Engineer: A proline flanked by acidic residues marks this site on the target, a protein-glutamate methylesterase from Sphingobacteriaceae.

The target sequence is MKKGNKILLLGGSAGGFGVILNLLKSIPKNFPIPIVVIVHRNPKFESNFEYVLKNTFAIQIKSAEDKETIEGGKVYFAPPGYHLLIEPDFKLALDNSEPVQFSRPSIDVTMESASEVYQENCIAILFSGANQDGAKGLLAIKNNGGISIVQHPDSAEVATMPQAAIDINAQHHIYTTEEIVKYIHQLN

The starting minibinder, 64 residues long, is MTEAYQRGMLRWIRRKLAESPSEISVSVERRDGETIVHFRWRGRERKVTVPPSLMDDLRAVLRR

Folding the sequences together gives this model.
């Protein structure tokens, strides 16, 4: 609803979580755009997630909670075992319905709901990962006038996820990790 | 549209009808075998397609 209010979505799985964490370390405390992170949960990613929670970041990082209002200056991680939805009144919702592509959270689910609420104010980046989750959600964002970015497959530890998005032309841009960092720092 | 999004949206609509009925309007359209829920919240109109698997959820929204 509120025009000019943007949201930034970061999605990934194998090889993507570490890149996202390094990116988040560079983001200033008062970054104006709320950031939502959707990573597939497995033992390796759970270990990385706990590492993030123990580290001090300039920007506030938290697990997304049901019914909380989305605010700038914060990074919300989708918790394991739930789909993370964005509601029309700009609140987060947790949903435990059946997995999408055998995953909860699903990148597609969150991207689709964010796209419907934020429309052209939705910015999404899909990183390294091992399956096609996120490709259709990223396409939905592009089709609703948002900005869709895919990590360059050559810079991705596991190119399956970014390549799946490219294969269906879901992206506006294909950026290296360095270009993604630069892009995000220029957002205001 | 994924079913998780469709179910979440129906649940949100039901909640808003209970919490703030004067702030949301809801109508249902059936066209070419599809069921589409149209809703308006704070001046913005949106729609959600309701698959057959979620018809009980839709009935719960409309039970008034």
């Amino acid at each position: 609803m509120k025009k000019g209010n943007k949201i930034l979505l970061l999605g990934g799985s194998a090889g993507g979580f570490g890149v996202i964490l390094n990116l988040l370390k560079s983001i200033p405390k008062n970054f104006p755009i709320p950031i939502v992170v959707i990573v597939h949960r497995n033992p390796k990613f759970e270990s990385n997630f706990e590492y993030v929670l123990k580290n001090t970041f300039a920007i506030q990082i938290k697990s997304a909670e049901d019914k909380e209002t989305i605010e700038g200056g914060k990074v919300y991680f989708a918790p394991p075992g739930y789909h993370l939805l964005i509601e029309p009144d700009f609140k987060l919702a947790l949903d435990n319905s059946e997995p999408v592509q055998f995953s909860r959270p699903s990148i597609d689910v969150t991207m689709e709901s964010a796209s419907e609420v934020y429309q052209e104010n939705c910015i999404a980046i899909l990183f390294s990962g091992a399956n096609q989750d996120g490709a259709k959600g990223l396409l939905a964002i592009k089709n609703n006038g948002g900005i869709s970015i895919v990590q360059h497959p050559d810079s991705a530890e596991v190119a399956t996820m970014p390549q799946a998005a490219i294969d269906i032309n879901a992206q506006h841009h294909i950026y290296t990790t360095e270009e993604i960092v630069k892009y995000i720092h220029q957002l205001n | 549209m994924t079913e998780a999004y469709q179910r979440g949206m129906l649940r949100w609509i039901r909640r808003k009808l209970a919490e703030s009925p004067s702030e949301i309007s809801v109508s249902v359209e059936r066209r070419d075998g599809e069921t589409i829920v149209h809703f308006r919240w704070r001046g913005r109109e949106r729609k959600v397609t309701v698959p057959p698997s979620l018809m009980d959820d839709l009935r719960a929204v409309l039970r008034r």

How do they meet?

Analyst: All structures and outcomes here come from computation, and none is measured. That proline is the target's P88, and the binder's M9, W12 and W41 rest against it. The binder's first helix also pairs positive side chains with the target's E87, D89, D95 and E98. Each variant is compared with the parent, the best design so far, and its edits carry forward only if it improves on that parent.

Engineer: Is it true that R44F with R46V would leave binding unaffected?

Analyst: No, predicted binding drops. Both arginines sit in the binder's third strand, where R44 grazes the target's V117 and Q119, and R46 grazes P88, E116 and V117. With hydrophobic replacements, the binder cannot be placed reliably, so there are no new contacts to explain the loss.

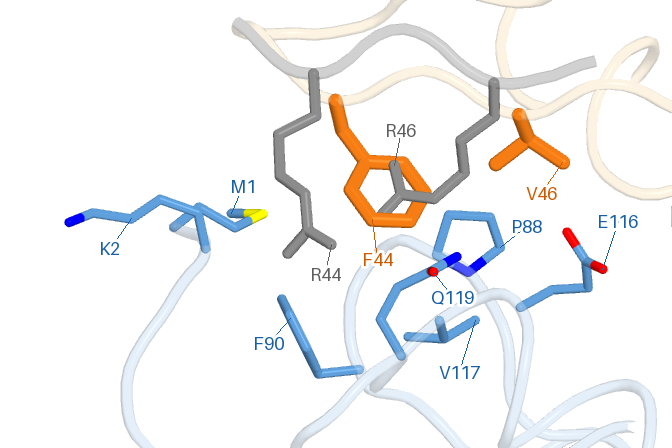
R44F and R46V near target P88, E116, V117 and Q119, with old side chains gray, new ones orange and target residues blue. Throughout, dashed lines are the polar contacts of just the one model drawn; a bond that most other predictions lack is treated as absent in the text.

Engineer: After W41F, how well does the binder bind?

Analyst: Better than before, the predictions say. In the second strand, either ring lies against the target's P88 and D89, while binder K16 stops packing against D89. The smaller ring may fit this loop more comfortably, though the contacts show no clear cause. This variant becomes the parent.

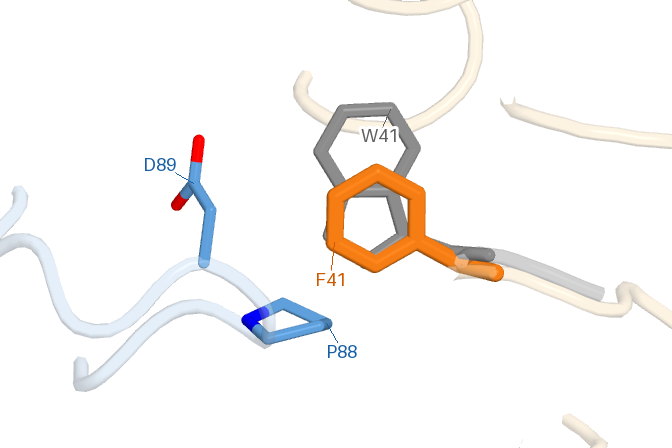
W41F beside target P88 and D89.

Engineer: What would you expect from R7Y?

Analyst: Expect weaker binding. In the parent, this first-helix arginine leans on the target's S97. Tyrosine adds a hydrogen bond to the S97 backbone and reaches E98 and P99, and binder A4 gains contact with target F102. However, binder T2 and A4 leave target V109, and binder W12 loses its hydrogen bond to D89. Those losses may outweigh the local gains.

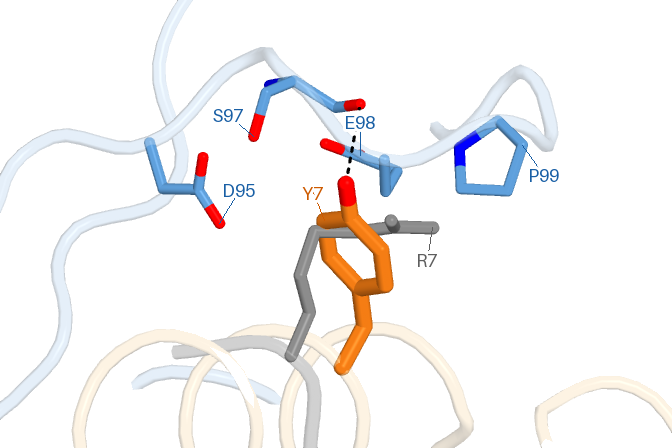
R7Y with target D95, S97, E98 and P99.

Engineer: Is binding lower or higher after W12H with R44N?

Analyst: Much lower, as modelled. The helix residue W12 spans the target's E87, P88 and D89 and hydrogen-bonds to D89, whereas binder R44 only brushes the surface. The variant has no dependable pose. Losing the broad tryptophan ring is the likelier cause, but neither edit is isolated.

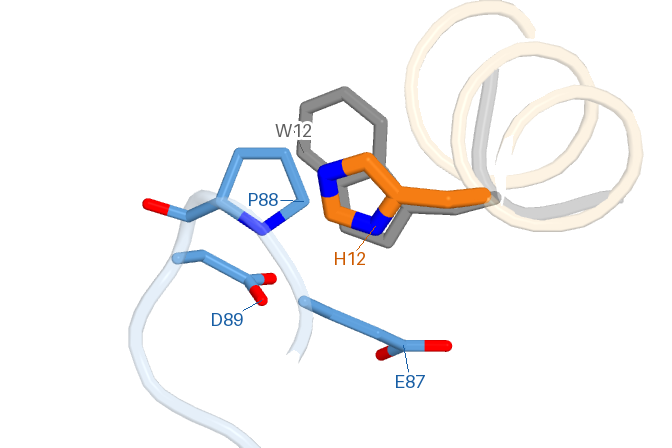
W12H near target E87, P88 and D89, with the variant laid onto the parent's pose.

Engineer: Would R7M leave binding unaffected?

Analyst: No, binding is predicted to fall. Methionine only skims the target's S97, where arginine packs against it. Both methionine and tyrosine remove a positive charge from an acidic neighbourhood, which suggests that the charge helps even without a steady salt bridge.

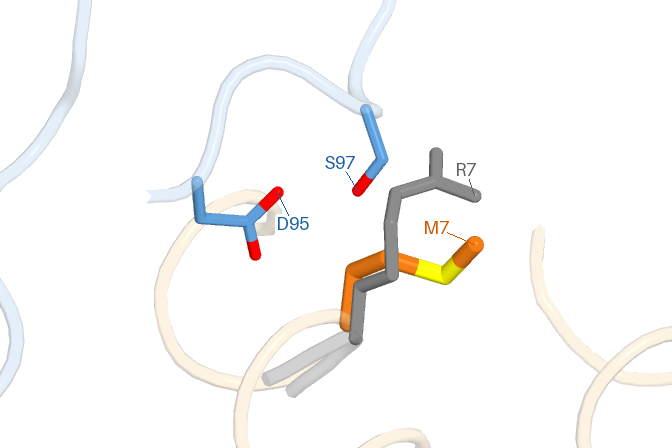
R7M beside target D95 and S97.

Engineer: How well does it bind after Y5F with M9R?

Analyst: Far better, by prediction. Both edits are in the first helix. Phenylalanine keeps tyrosine's contacts with the target's E112, S113 and E116. Arginine keeps methionine's contact with P88, and adds a salt bridge to E116 and a hydrogen bond to the I86 backbone. Binder R46 also settles against target P88 and E116 and bonds to the V117 backbone. Arginine plausibly suits this spot because its stem can cover the proline while its tip meets an acid, though the credit belongs to the pair. Both edits join W41F in the parent.

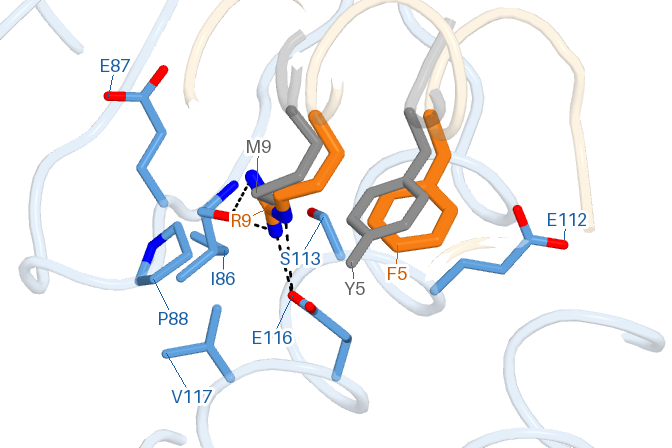
Y5F and M9R with target I86, P88, E112, S113 and E116.

Engineer: What should I expect from F39Y?

Analyst: Expect much weaker binding. In the second strand, F39 sits against the target's P88. Tyrosine holds no lasting contact, the binder shifts, and its W12 loses the hydrogen bond to target D89. The added hydroxyl may be hard to accommodate beside the proline.

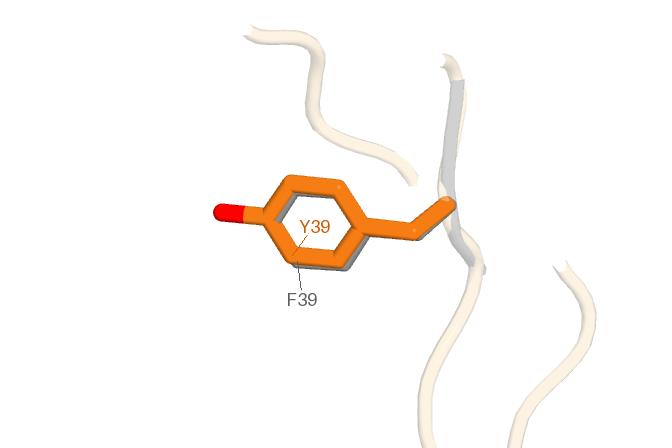
F39Y, with the parent laid onto the new pose and no target residue close enough to draw.

Engineer: Is binding lower or higher when F39Y comes with R46Q?

Analyst: Far lower in the prediction. Here tyrosine keeps the contact with target P88 and hydrogen-bonds to E116. Glutamine retains arginine's contacts with E116 but gives up P88 and the V117 backbone. Binder R44 picks up that backbone and binder T2 reaches target V100, yet the new contacts evidently do not compensate.

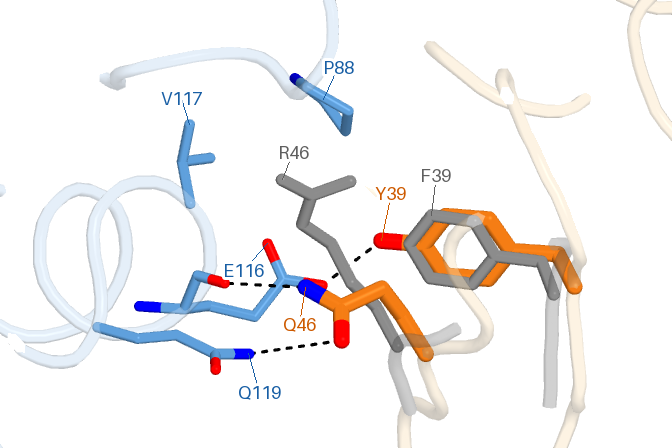
R46Q and F39Y with target P88, E116, V117 and Q119.

Engineer: Is it true that R42G with R46Q would make no difference?

Analyst: No, computed binding drops. Glycine removes a binder loop's faint contact with the target's D89. Glutamine stays on P88 but loses the backbone bonds to E116 and V117, and binder R9 loses its salt bridge to E116. Binder T2, R7 and R44 gain contacts, apparently too little to offset this.

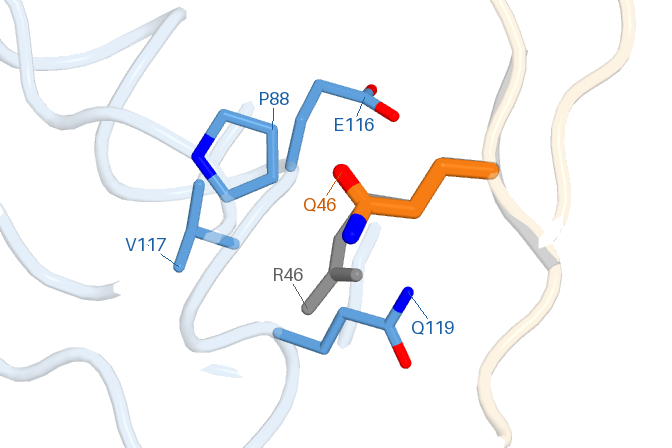
R46Q near target P88, E116, V117 and Q119.

Engineer: And how well does it bind after R46Q alone?

Analyst: Less well than the parent, as modelled. Again glutamine keeps only the target's P88 and the binder's R9 salt bridge disappears, although binder R44 bonds to the V117 backbone. This edit is therefore enough to cause a loss. Arginine's length and forked tip probably let it reach backbone oxygens that glutamine cannot hold together.

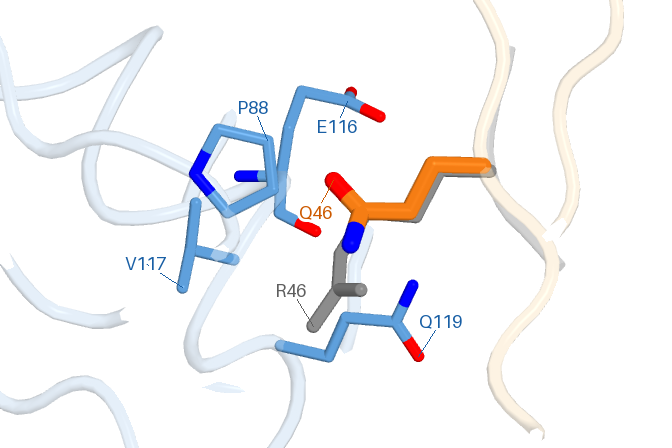
R46Q beside target P88, E116, V117 and Q119.

Engineer: What would you expect from T2N with F5R?

Analyst: Expect a large loss of binding. In the binder's opening loop, T2 nestles against the target's V109 and E112, bonding to E112 through both backbone and side chain. F5 lies along that same target helix. The variant has no trustworthy placement, so I can only infer that the pair disrupts this anchor.

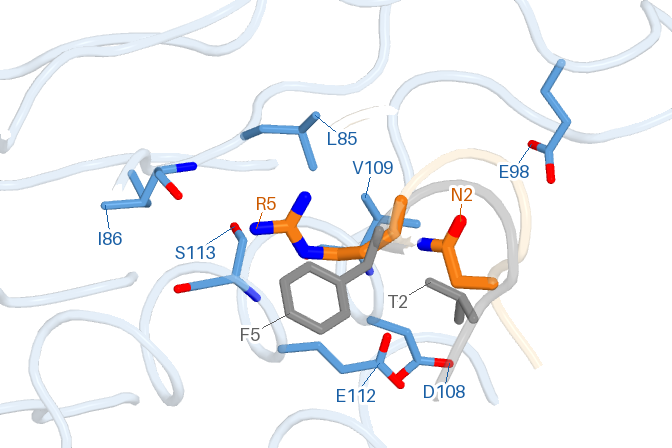
F5R and T2N near target V109, E112 and S113, with the variant laid onto the parent's pose.

Engineer: Does R44P make binding lower or higher?

Analyst: Lower, according to the prediction. In this parent, R44 hydrogen-bonds to the target's Q119. Proline makes no stable contact, and binder F41 comes off target P88. Proline also lacks a backbone amide hydrogen, so it may distort the third strand and its neighbour.

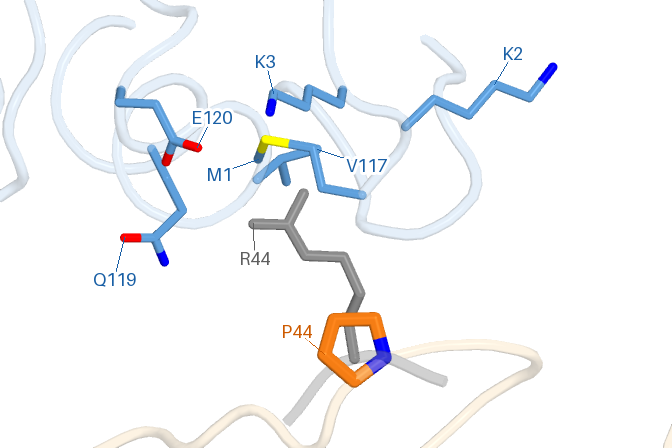
R44P with target V117, Q119 and E120.

Engineer: Would F5H with R46K leave binding as it is?

Analyst: No, predicted binding falls sharply. Histidine touches the same target residues as phenylalanine, E112, S113 and E116, but is smaller and more polar. Lysine keeps only arginine's bond to the E116 backbone. Preserving a ring and a positive charge seems insufficient, though either edit could dominate.

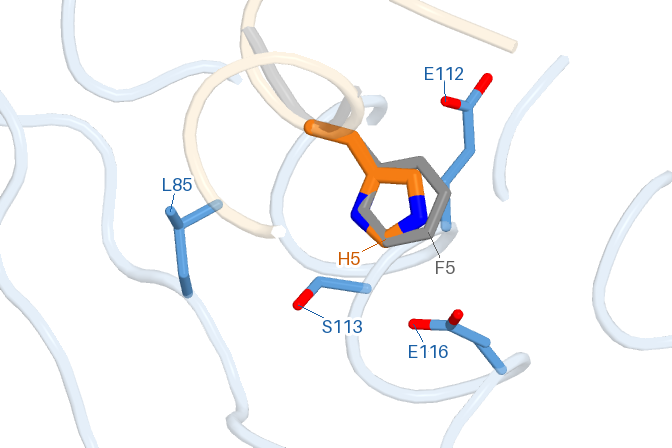
F5H with target L85, E112, S113 and E116.

Engineer: After R30E, how well does it bind?

Analyst: About as well as before, in the model, so the parent stays. Neither side chain at this first-strand position makes steady contact with the target, which probably explains why reversing the charge is tolerated.

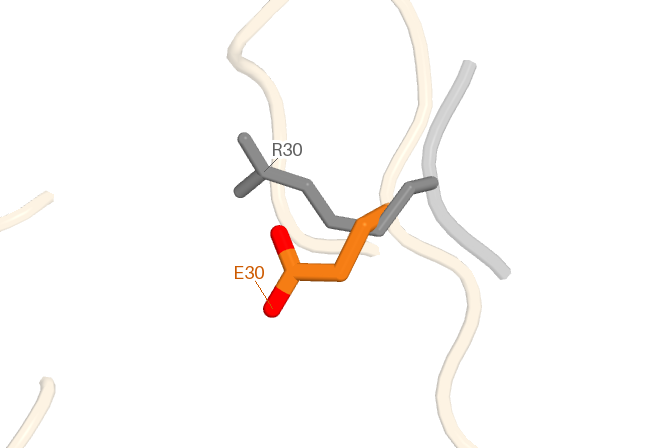
R30E, with no target residue close enough to draw.

Engineer: What do you expect from E45Q?

Analyst: Expect roughly unchanged binding, and the same parent. This third-strand glutamate only grazes the target's Q119, and glutamine has no persistent contact. Neither that touch nor the charge appears to matter much.

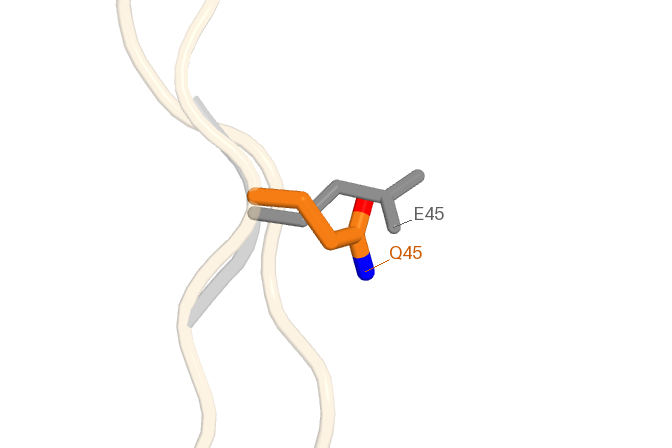
E45Q, with no target residue near enough to show.

Engineer: Is binding lower or higher after T2S with F5Y?

Analyst: Lower, as computed. Serine keeps threonine's hydrogen bonds to the target's E112 but loses its packing against V109 and E112. Tyrosine stays on S113 and E116 but leaves E112. Threonine's methyl group and the plain phenyl ring may give a closer fit, but their contributions cannot be separated.

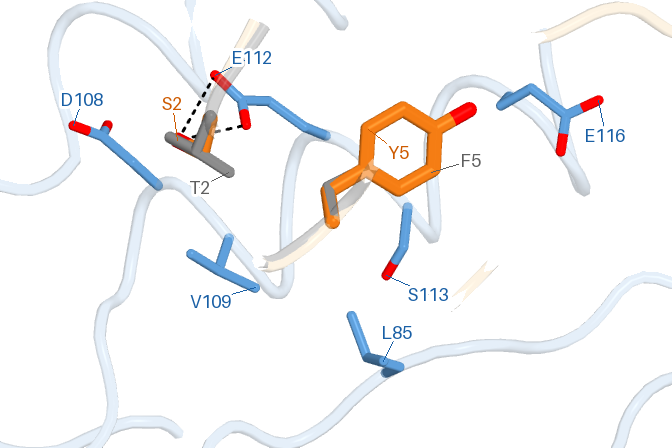
F5Y and T2S with target V109, E112, S113 and E116.

Engineer: Is it true that F5Y with F39Y would leave binding unaffected?

Analyst: No, modelled binding drops. Both rings keep their packing and each gains a hydrogen bond to the target's E116, while binder T2 reaches V100. The contacts explain neither the drop nor why it is milder than with F39Y alone. Possibly the new bonds fail to repay the cost of stripping water from the hydroxyls.

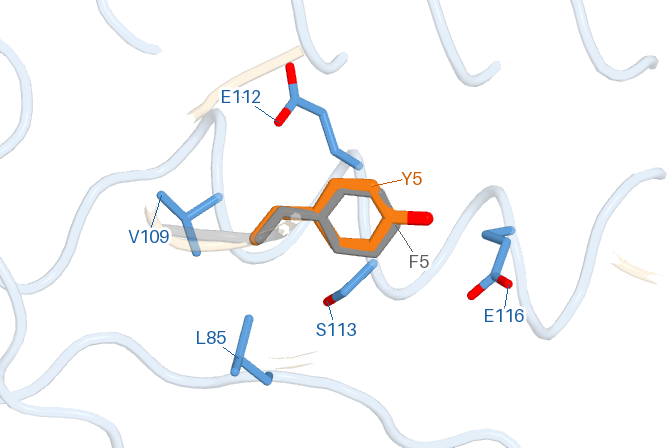
F5Y with target L85, V109, E112, S113 and E116.

Engineer: Which design comes out best overall?

Analyst: The one carrying W41F, Y5F and M9R. It is predicted to bind far better than the start, and its interface is modelled with confidence.

Its sequence is MTEAFQRGRLRWIRRKLAESPSEISVSVERRDGETIVHFRFRGRERKVTVPPSLMDDLRAVLRR

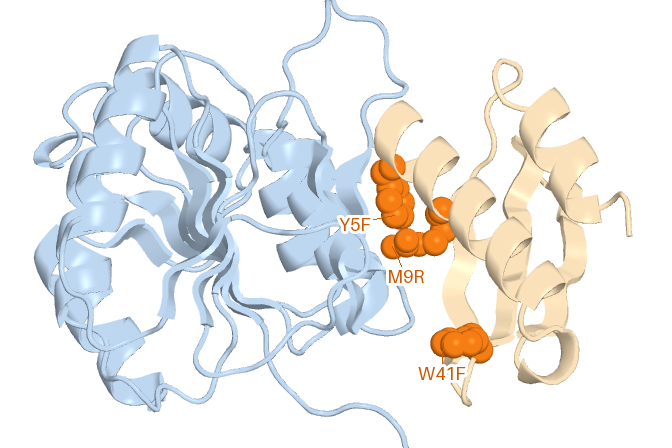
The whole final complex, with the target pale blue, the binder pale orange and the side chains from Y5F, M9R and W41F as orange spheres.

Engineer: So what does this target want from a binder?

Analyst: The predictions favor aromatic rings around the target's P88: tryptophan at binder position 12, and phenylalanine at 39 and 41. Along the target helix bearing V109, E112 and E116, they favor threonine at binder position 2 and phenylalanine at 5, although the evidence for 2, 5 and 12 comes from paired edits.

They also favor long, positive side chains around those rings. Binder R9 and R46 both cover P88 while reaching E116 and the target backbone. Binder R11, R15 and K16 pair with target D95, E87 and D89, though no variant probes them, and R7 and R44 fare better than their replacements. Binder positions 30 and 45 tolerate the edits tried.

The predictions argue against tyrosine at 39, proline at 44, removing the charge at 7 and shortening R46. They also caution against adding hydroxyls to the interface rings just to gain hydrogen bonds.